The binder, a nanobody, covers a proline-containing loop and a nearby stretch of strand on its target, a cupin type-2 domain-containing protein from Bacteroidia.

Target sequence: MYTTNHKKAELRPNPFNADVRVLFSDNKIDFLHLELEAGKMLAKVKIDVPAYFYTLEGNPEILVDNEKVIADIDDFQYCPAGSEHCINNPGNTKARILVIKSLD

Starting nanobody: QVQLVESGGGLVQAGGTLKLSCAASGSTSDIALRAWYRQAPGKQRELVASIYNDGDTHYADSVKGRFTISKDNAENTLYLRMNSLKPEDTAVYYCKAIRLASGRYNDYWGQGTQVTVSS

Modelled complex:
Amino acid sequence: MYTTNHKKAELRPNPFNADVRVLFSDNKIDFLHLELEAGKMLAKVKIDVPAYFYTLEGNPEILVDNEKVIADIDDFQYCPAGSEHCINNPGNTKARILVIKSLD
Amino acid sequence: QVQLVESGGGLVQAGGTLKLSCAASGSTSDIALRAWYRQAPGKQRELVASIYNDGDTHYADSVKGRFTISKDNAENTLYLRMNSLKPEDTAVYYCKAIRLASGRYNDYWGQGTQVTVSS
């Protein structure tokens, strides 16, 4: 059995300088913990793999292509491969999001 | 498309030194950051060090003070100088590049080079 916690997890360096922690990663899949301070905004990007967002804490703003939601805890979004996405935290508290990427 | 090829691995005794290289080819002008990872048998791949285009670096605690990441932009080559090697540094070492161009984000990995540190 493998077990970890985002507080002990390895930082994933990224162009946005965001707090991204690796819960699990192999050649097929990434399980990433994203933490956004109040007011943190990320740039829009297209990624060639599908991504899945699950809100753990706070009310992040999730954009996928032309659709936007303010997510609540336990909300889920699917971002198809090649779609544009953006994750923002416009509120006054931190947000935490589980980000899953299917790599193959 | 970016291709990454690692070299410089080998067998070395504890306390020894190695220098790894990672040659990049293809669409390399938009690489935003590069990194070294390693994977020991039965373990997950872990970050060793990273370097941003502006020269900012990050090191895993286990290698800080012993390893140095650097790059040569003219040769499109990433380096890892490994000093004071320990048996626990034994792993396959992988080069990674992140390309970000016009909002497009891509990860690229090399095939890896074996480093073995004997007692």

All structures and binding effects here are computed, and none is an experimental measurement. Numbering runs sequentially along each chain, without an antibody scheme. Every replacement is made in the binder and compared with the baseline, the best design so far.

## Step 1: Positions 52 and 105

What follows from Y to F at positions 52 and 105? Computed binding goes down sharply, and the baseline stands. Binder Y52 hydrogen-bonds to the backbone of target N14, while Y105 lies against target P15, F16, V45 and I47. Both lose their hydroxyl, but the variant cannot be placed reliably, so neither can be singled out.

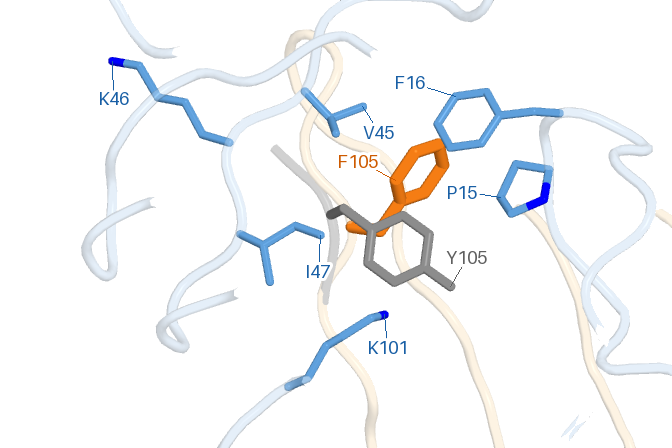
Y to F at position 105, overlaid on the earlier pose near target P15, F16, V45 and I47, with the old side chain gray, the new orange and the target blue. Only one of the repeated predictions is pictured each time, with dashes for its possible hydrogen bonds; the text goes by what most predictions agree on, which may be fewer bonds.

## Step 2: Position 106

What does N to R at position 106 do? It is predicted to be helpful and enters the baseline. In CDR3, the binder's third recognition loop, N106 hydrogen-bonds to target D48. Arginine rests against that aspartate and forms a salt bridge, so opposite charges probably explain the gain.

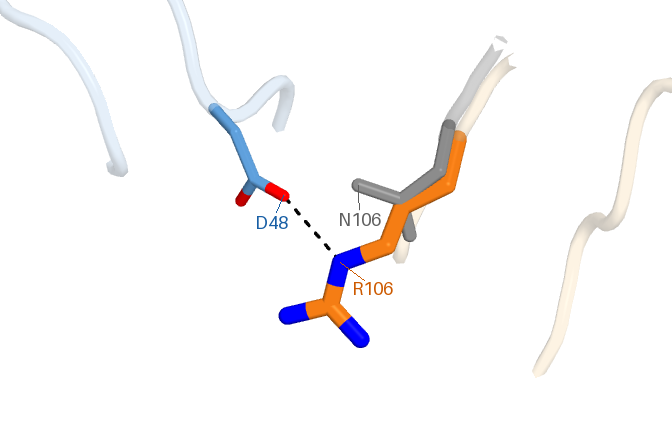
N to R at position 106, with target D48.

## Step 3: Positions 32, 33 and 100

How do A to N at position 32, L to Q at position 33 and L to F at position 100 fare together? They are predicted to be very damaging and are dropped. In CDR1, A32 meets target P15 and L33 covers P13 through P15; L100 grazes P15, F16 and V45. Polar amides may suit the prolines poorly, though no dependable pose emerges and the bulkier F100 could also matter.

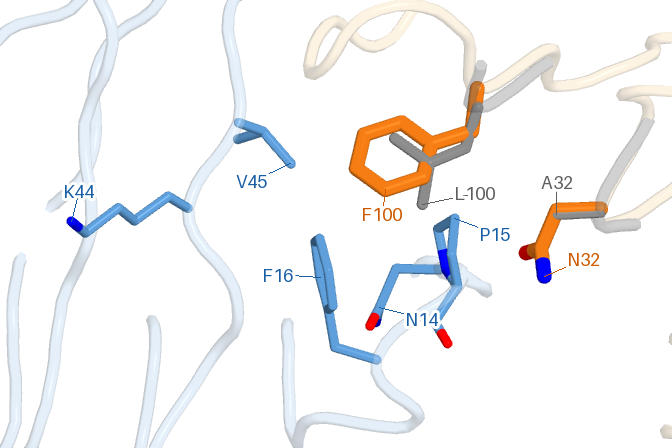
L to F at position 100 and A to N at position 32, overlaid on the earlier pose near target P15 and F16.

## Step 4: Position 103

What about G to E at position 103? Computed binding goes down, so glycine stays. The backbone hydrogen bond to target K46 survives, but the new carboxylate sits near target E84 and is probably repelled.

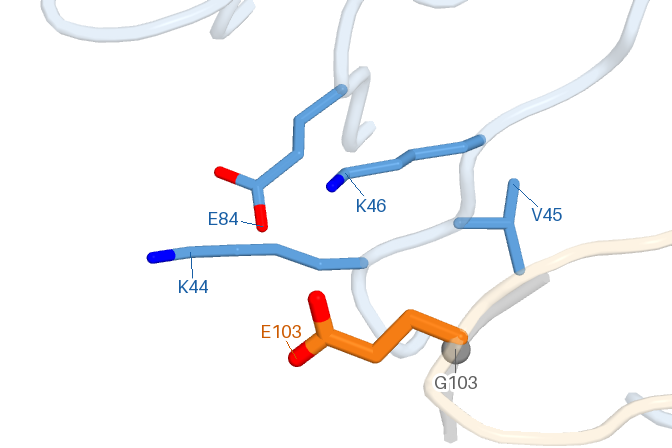
G to E at position 103, with target K46 and E84.

## Step 5: Position 33

What comes of L to R at position 33? It is predicted to be very harmful, and leucine stays. L33 lies across target P13, N14 and P15, and its replacement leaves the binding position uncertain. A long, charged side chain likely makes a poor partner for nonpolar proline rings.

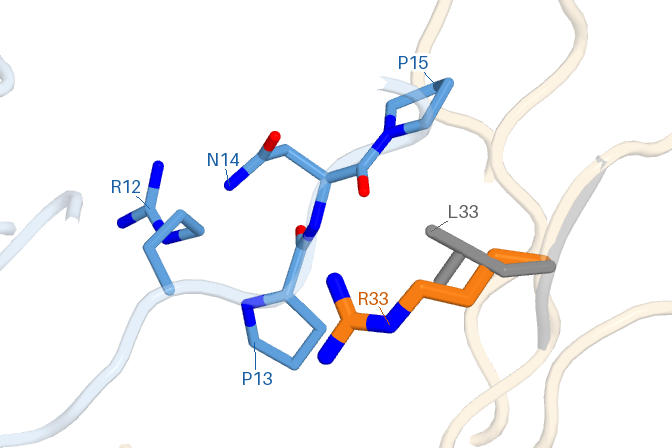
L to R at position 33, overlaid on the earlier pose near target R12 through P15.

## Step 6: Positions 52 and 107

Where do Y to L at position 52 and D to E at position 107 lead? Computed binding goes up, and both are kept. In CDR2, leucine gives up the hydrogen bond to target N14 and only brushes N14 and P15. Neither acid at 107 holds a lasting contact. Binder Y105 gains target F16 while L33 loses P15, and these shifts do not clearly explain the improvement.

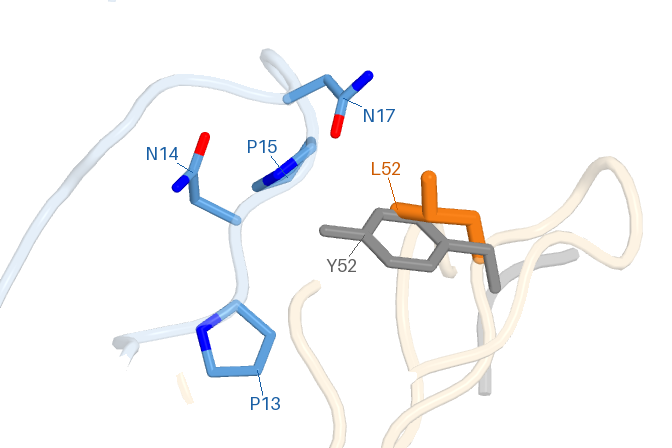
Y to L at position 52, with target N14, P15 and N17.

## Step 7: Positions 52 and 96

What happens with L to H at position 52 and K to Q at position 96? The pair is predicted to be very damaging and is discarded. Histidine only skims target P15. Glutamine removes the positive charge beside target R12, which ought to help, while binder E107 now approaches the similarly negative target D30. The contacts leave so large a drop unexplained.

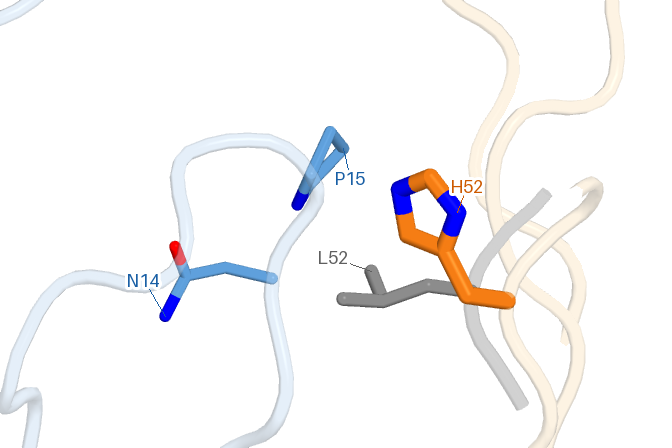
L to H at position 52, with target N14 and P15.

## Step 8: Position 30

How does D to G at position 30 turn out? It is predicted to be harmless, with about the same result, and the baseline is unchanged. Neither residue at this CDR1 position engages the target consistently, which may be why the replacement matters little.

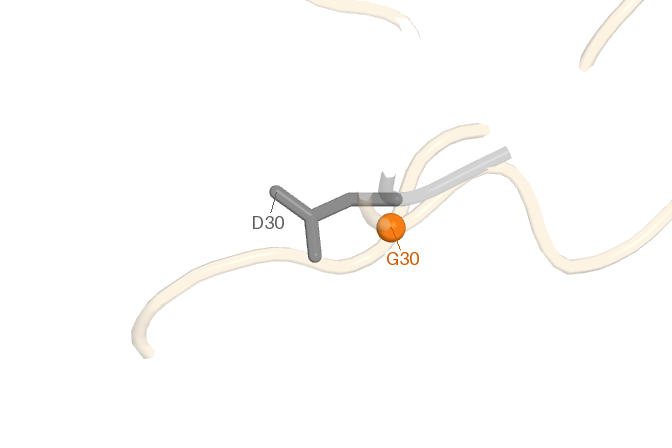
D to G at position 30, with no target residue near enough to draw.

## Step 9: Positions 34, 98 and 103

What is the effect of R to M at position 34, I to G at position 98 and G to S at position 103? The combination is predicted to be advantageous and becomes the baseline. Position 34 stays clear of the target, G98 gives up isoleucine's contact with target P15, and S103 keeps the backbone bond to target K46.

Elsewhere, binder L33, L47 and L52 gain target P15, L11 and N17, respectively. Binder E46 no longer sits near the negative target E10, while L100 and Y105 lose target F16. The binder may settle better onto the loop, but no single replacement can take the credit.

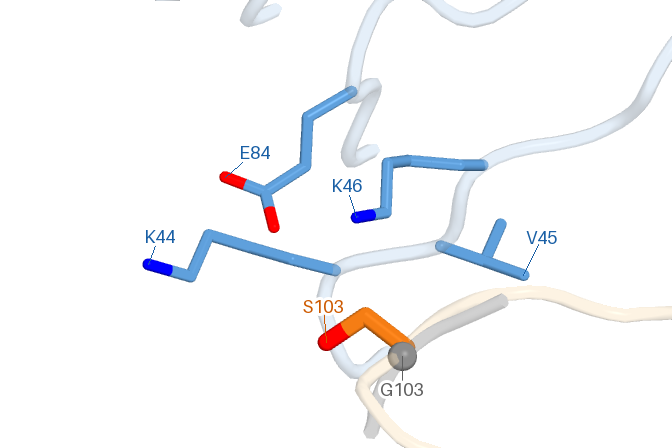
G to S at position 103, with target K46 and E84.

## Step 10: Positions 33, 56 and 102

What do L to H at position 33, D to L at position 56 and S to R at position 102 bring? Computed binding goes down steeply, and none is kept. The proline loop loses its leucine partner, L56 cannot reproduce aspartate's hydrogen bond to target N17, and R102 puts a positive charge where serine brushes target K46. Any could contribute, and the complex is too uncertain to tell.

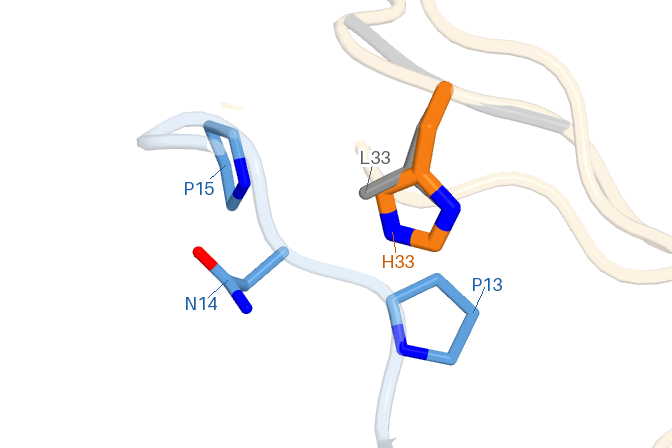
L to H at position 33, overlaid on the earlier pose near target P13, N14 and P15.

## Step 11: Position 50

And S to V at position 50? This is predicted to be very harmful, so serine remains. Both side chains touch target P13, but with valine, binder R106 no longer rests against target D48 and K96 moves away from target R12. The branched side chain may crowd P13 and shift the binder.

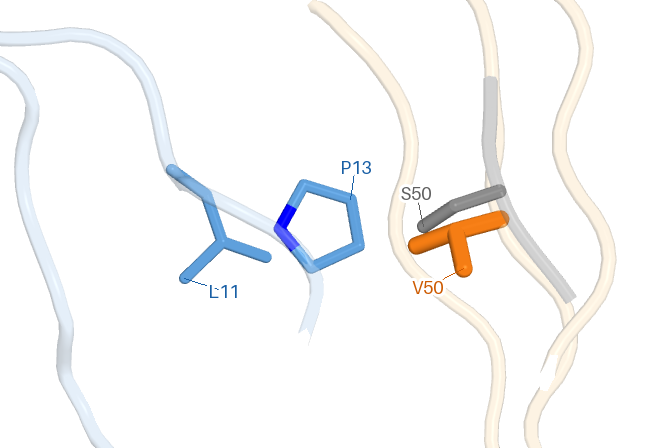
S to V at position 50, with target L11 and P13.

## Step 12: Positions 52, 103 and 106

How does the design respond to L to Y at position 52, S to G at position 103 and R to S at position 106? Computed binding goes down, and the baseline holds. Tyrosine restores the hydrogen bond to target N14, and glycine keeps the backbone bond to target K46. However, S106 loses the salt bridge to target D48, and binder A32 and L100 leave target P15. Given step 2, the salt bridge is a plausible part of the cost.

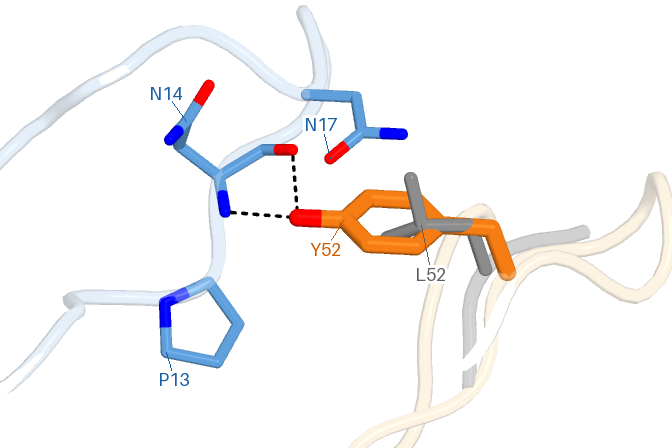
L to Y at position 52, with target P13, N14 and N17.

## Step 13: Positions 96 and 105

What results from K to Y at position 96 and Y to L at position 105? Together they are predicted to be highly damaging and are set aside. K96 sits near target R12, while Y105 touches target P15 and pairs its backbone with target K46. Adding a ring at one site or removing it at the other may disturb the fit, but no trustworthy pose shows which.

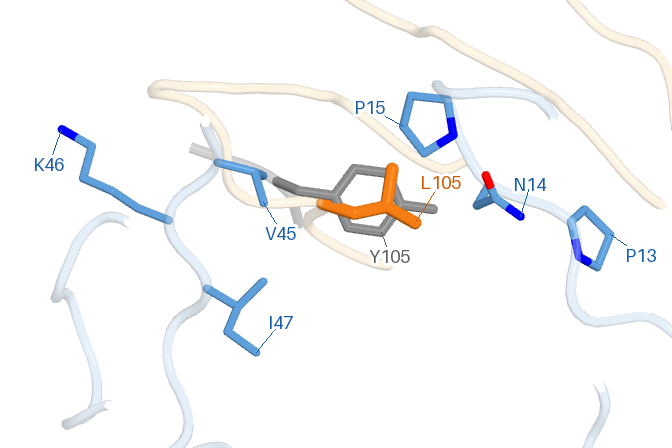
Y to L at position 105, overlaid on the earlier pose near target P15, V45 and K46.

## Step 14: Positions 30, 54 and 98

Where do D to G at position 30, D to N at position 54 and G to L at position 98 take the design? Computed binding goes far down, and all are dropped. Positions 30 and 54 make no persistent contact before or after. L98 reaches target P15 as binder L100 loses it, suggesting competition for space, although the cause is not isolated.

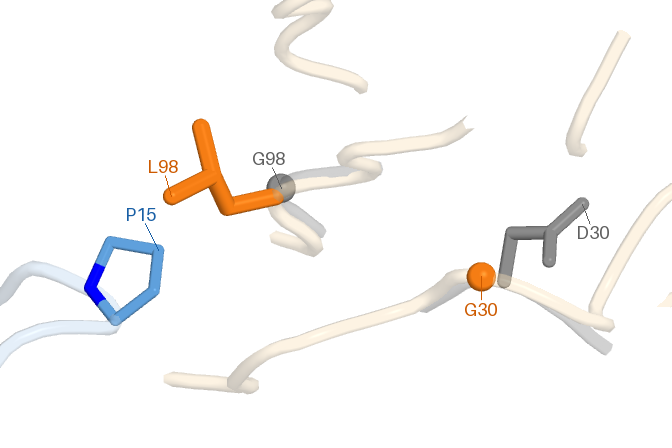
G to L at position 98 and D to G at position 30, with target P15.

## Step 15: Positions 102 and 103

What about S to Y at position 102 with S to E at position 103? The prediction is that they are very harmful, and both serines stay. Y102 loses serine's light touch on target K46, and binder D56 loses its bond to target N17. E103 keeps its backbone bond but lies near target E84, the likely repulsion seen in step 4.

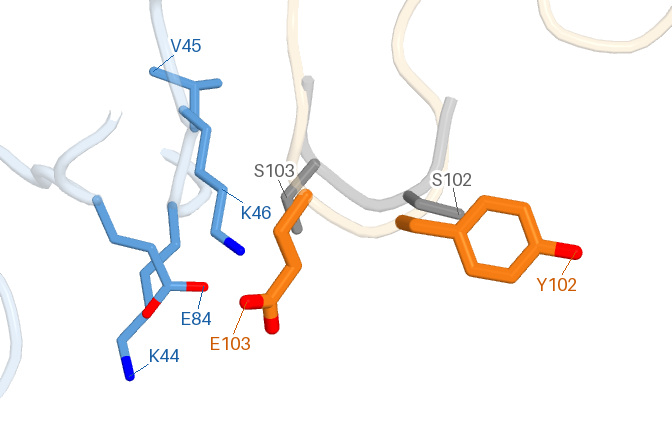
S to E at position 103 and S to Y at position 102, with target K46 and E84.

## Step 16: Position 104

What does R to D at position 104 change? Computed binding goes down markedly, and arginine stays. R104 forms a salt bridge with target D48 despite lying near the positive target K46. Aspartate touches K46 but forfeits that bridge, and binder L33 loses target N14 and P15. Pairing with D48 appears to matter more than accommodating K46.

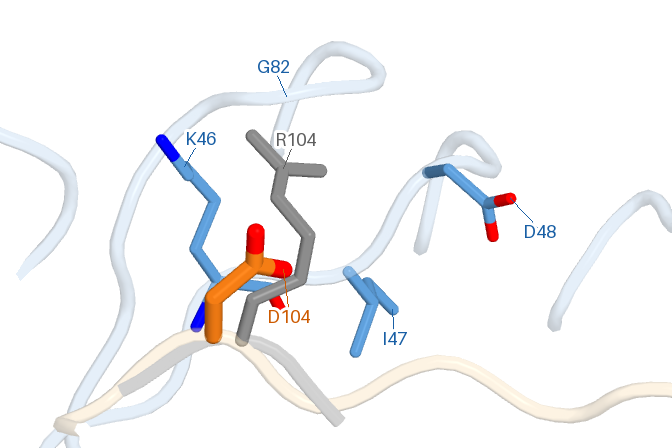
R to D at position 104, with target K46 and D48.

## What the target asks of a binder

The best design comes from step 9 and carries M34, L52, G98, S103, R106 and E107. Its modelled interface is confident, and its predicted binding is far better than at the start.

Final nanobody: QVQLVESGGGLVQAGGTLKLSCAASGSTSDIALMAWYRQAPGKQRELVASILNDGDTHYADSVKGRFTISKDNAENTLYLRMNSLKPEDTAVYYCKAGRLASSRYREYWGQGTQVTVSS

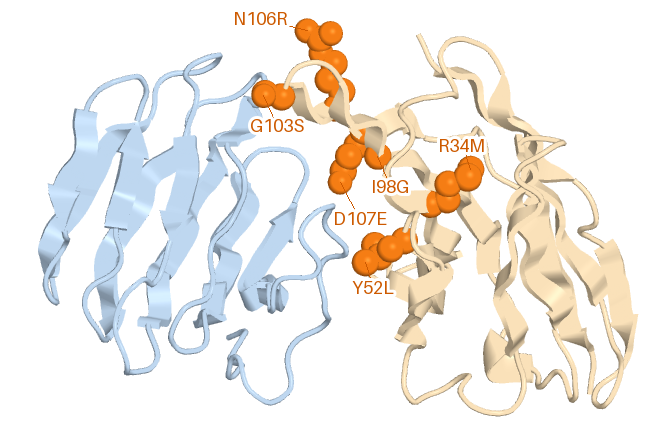
The final complex, with the target pale blue, the binder pale orange and side chains that differ from the start as orange spheres.

Along the target's loop, the predictions favor nonpolar binder residues: A32, L33, L100 and Y105 around P15, and framework L47 against E10, L11 and P13. They also favor the small S50 beside P13. Binder L52 and D56 meet target N17, though neither is tested alone.

At the other patch, the predictions favor backbone hydrogen bonds from binder positions 103 and 105 to target K46, a small uncharged residue at 103, and arginines at 104 and 106 facing target D48. They argue against arginine at 33, valine at 50 and acidic side chains at 103 or 104, and, less certainly, against other polar residues at 33 or losing tyrosine at 105.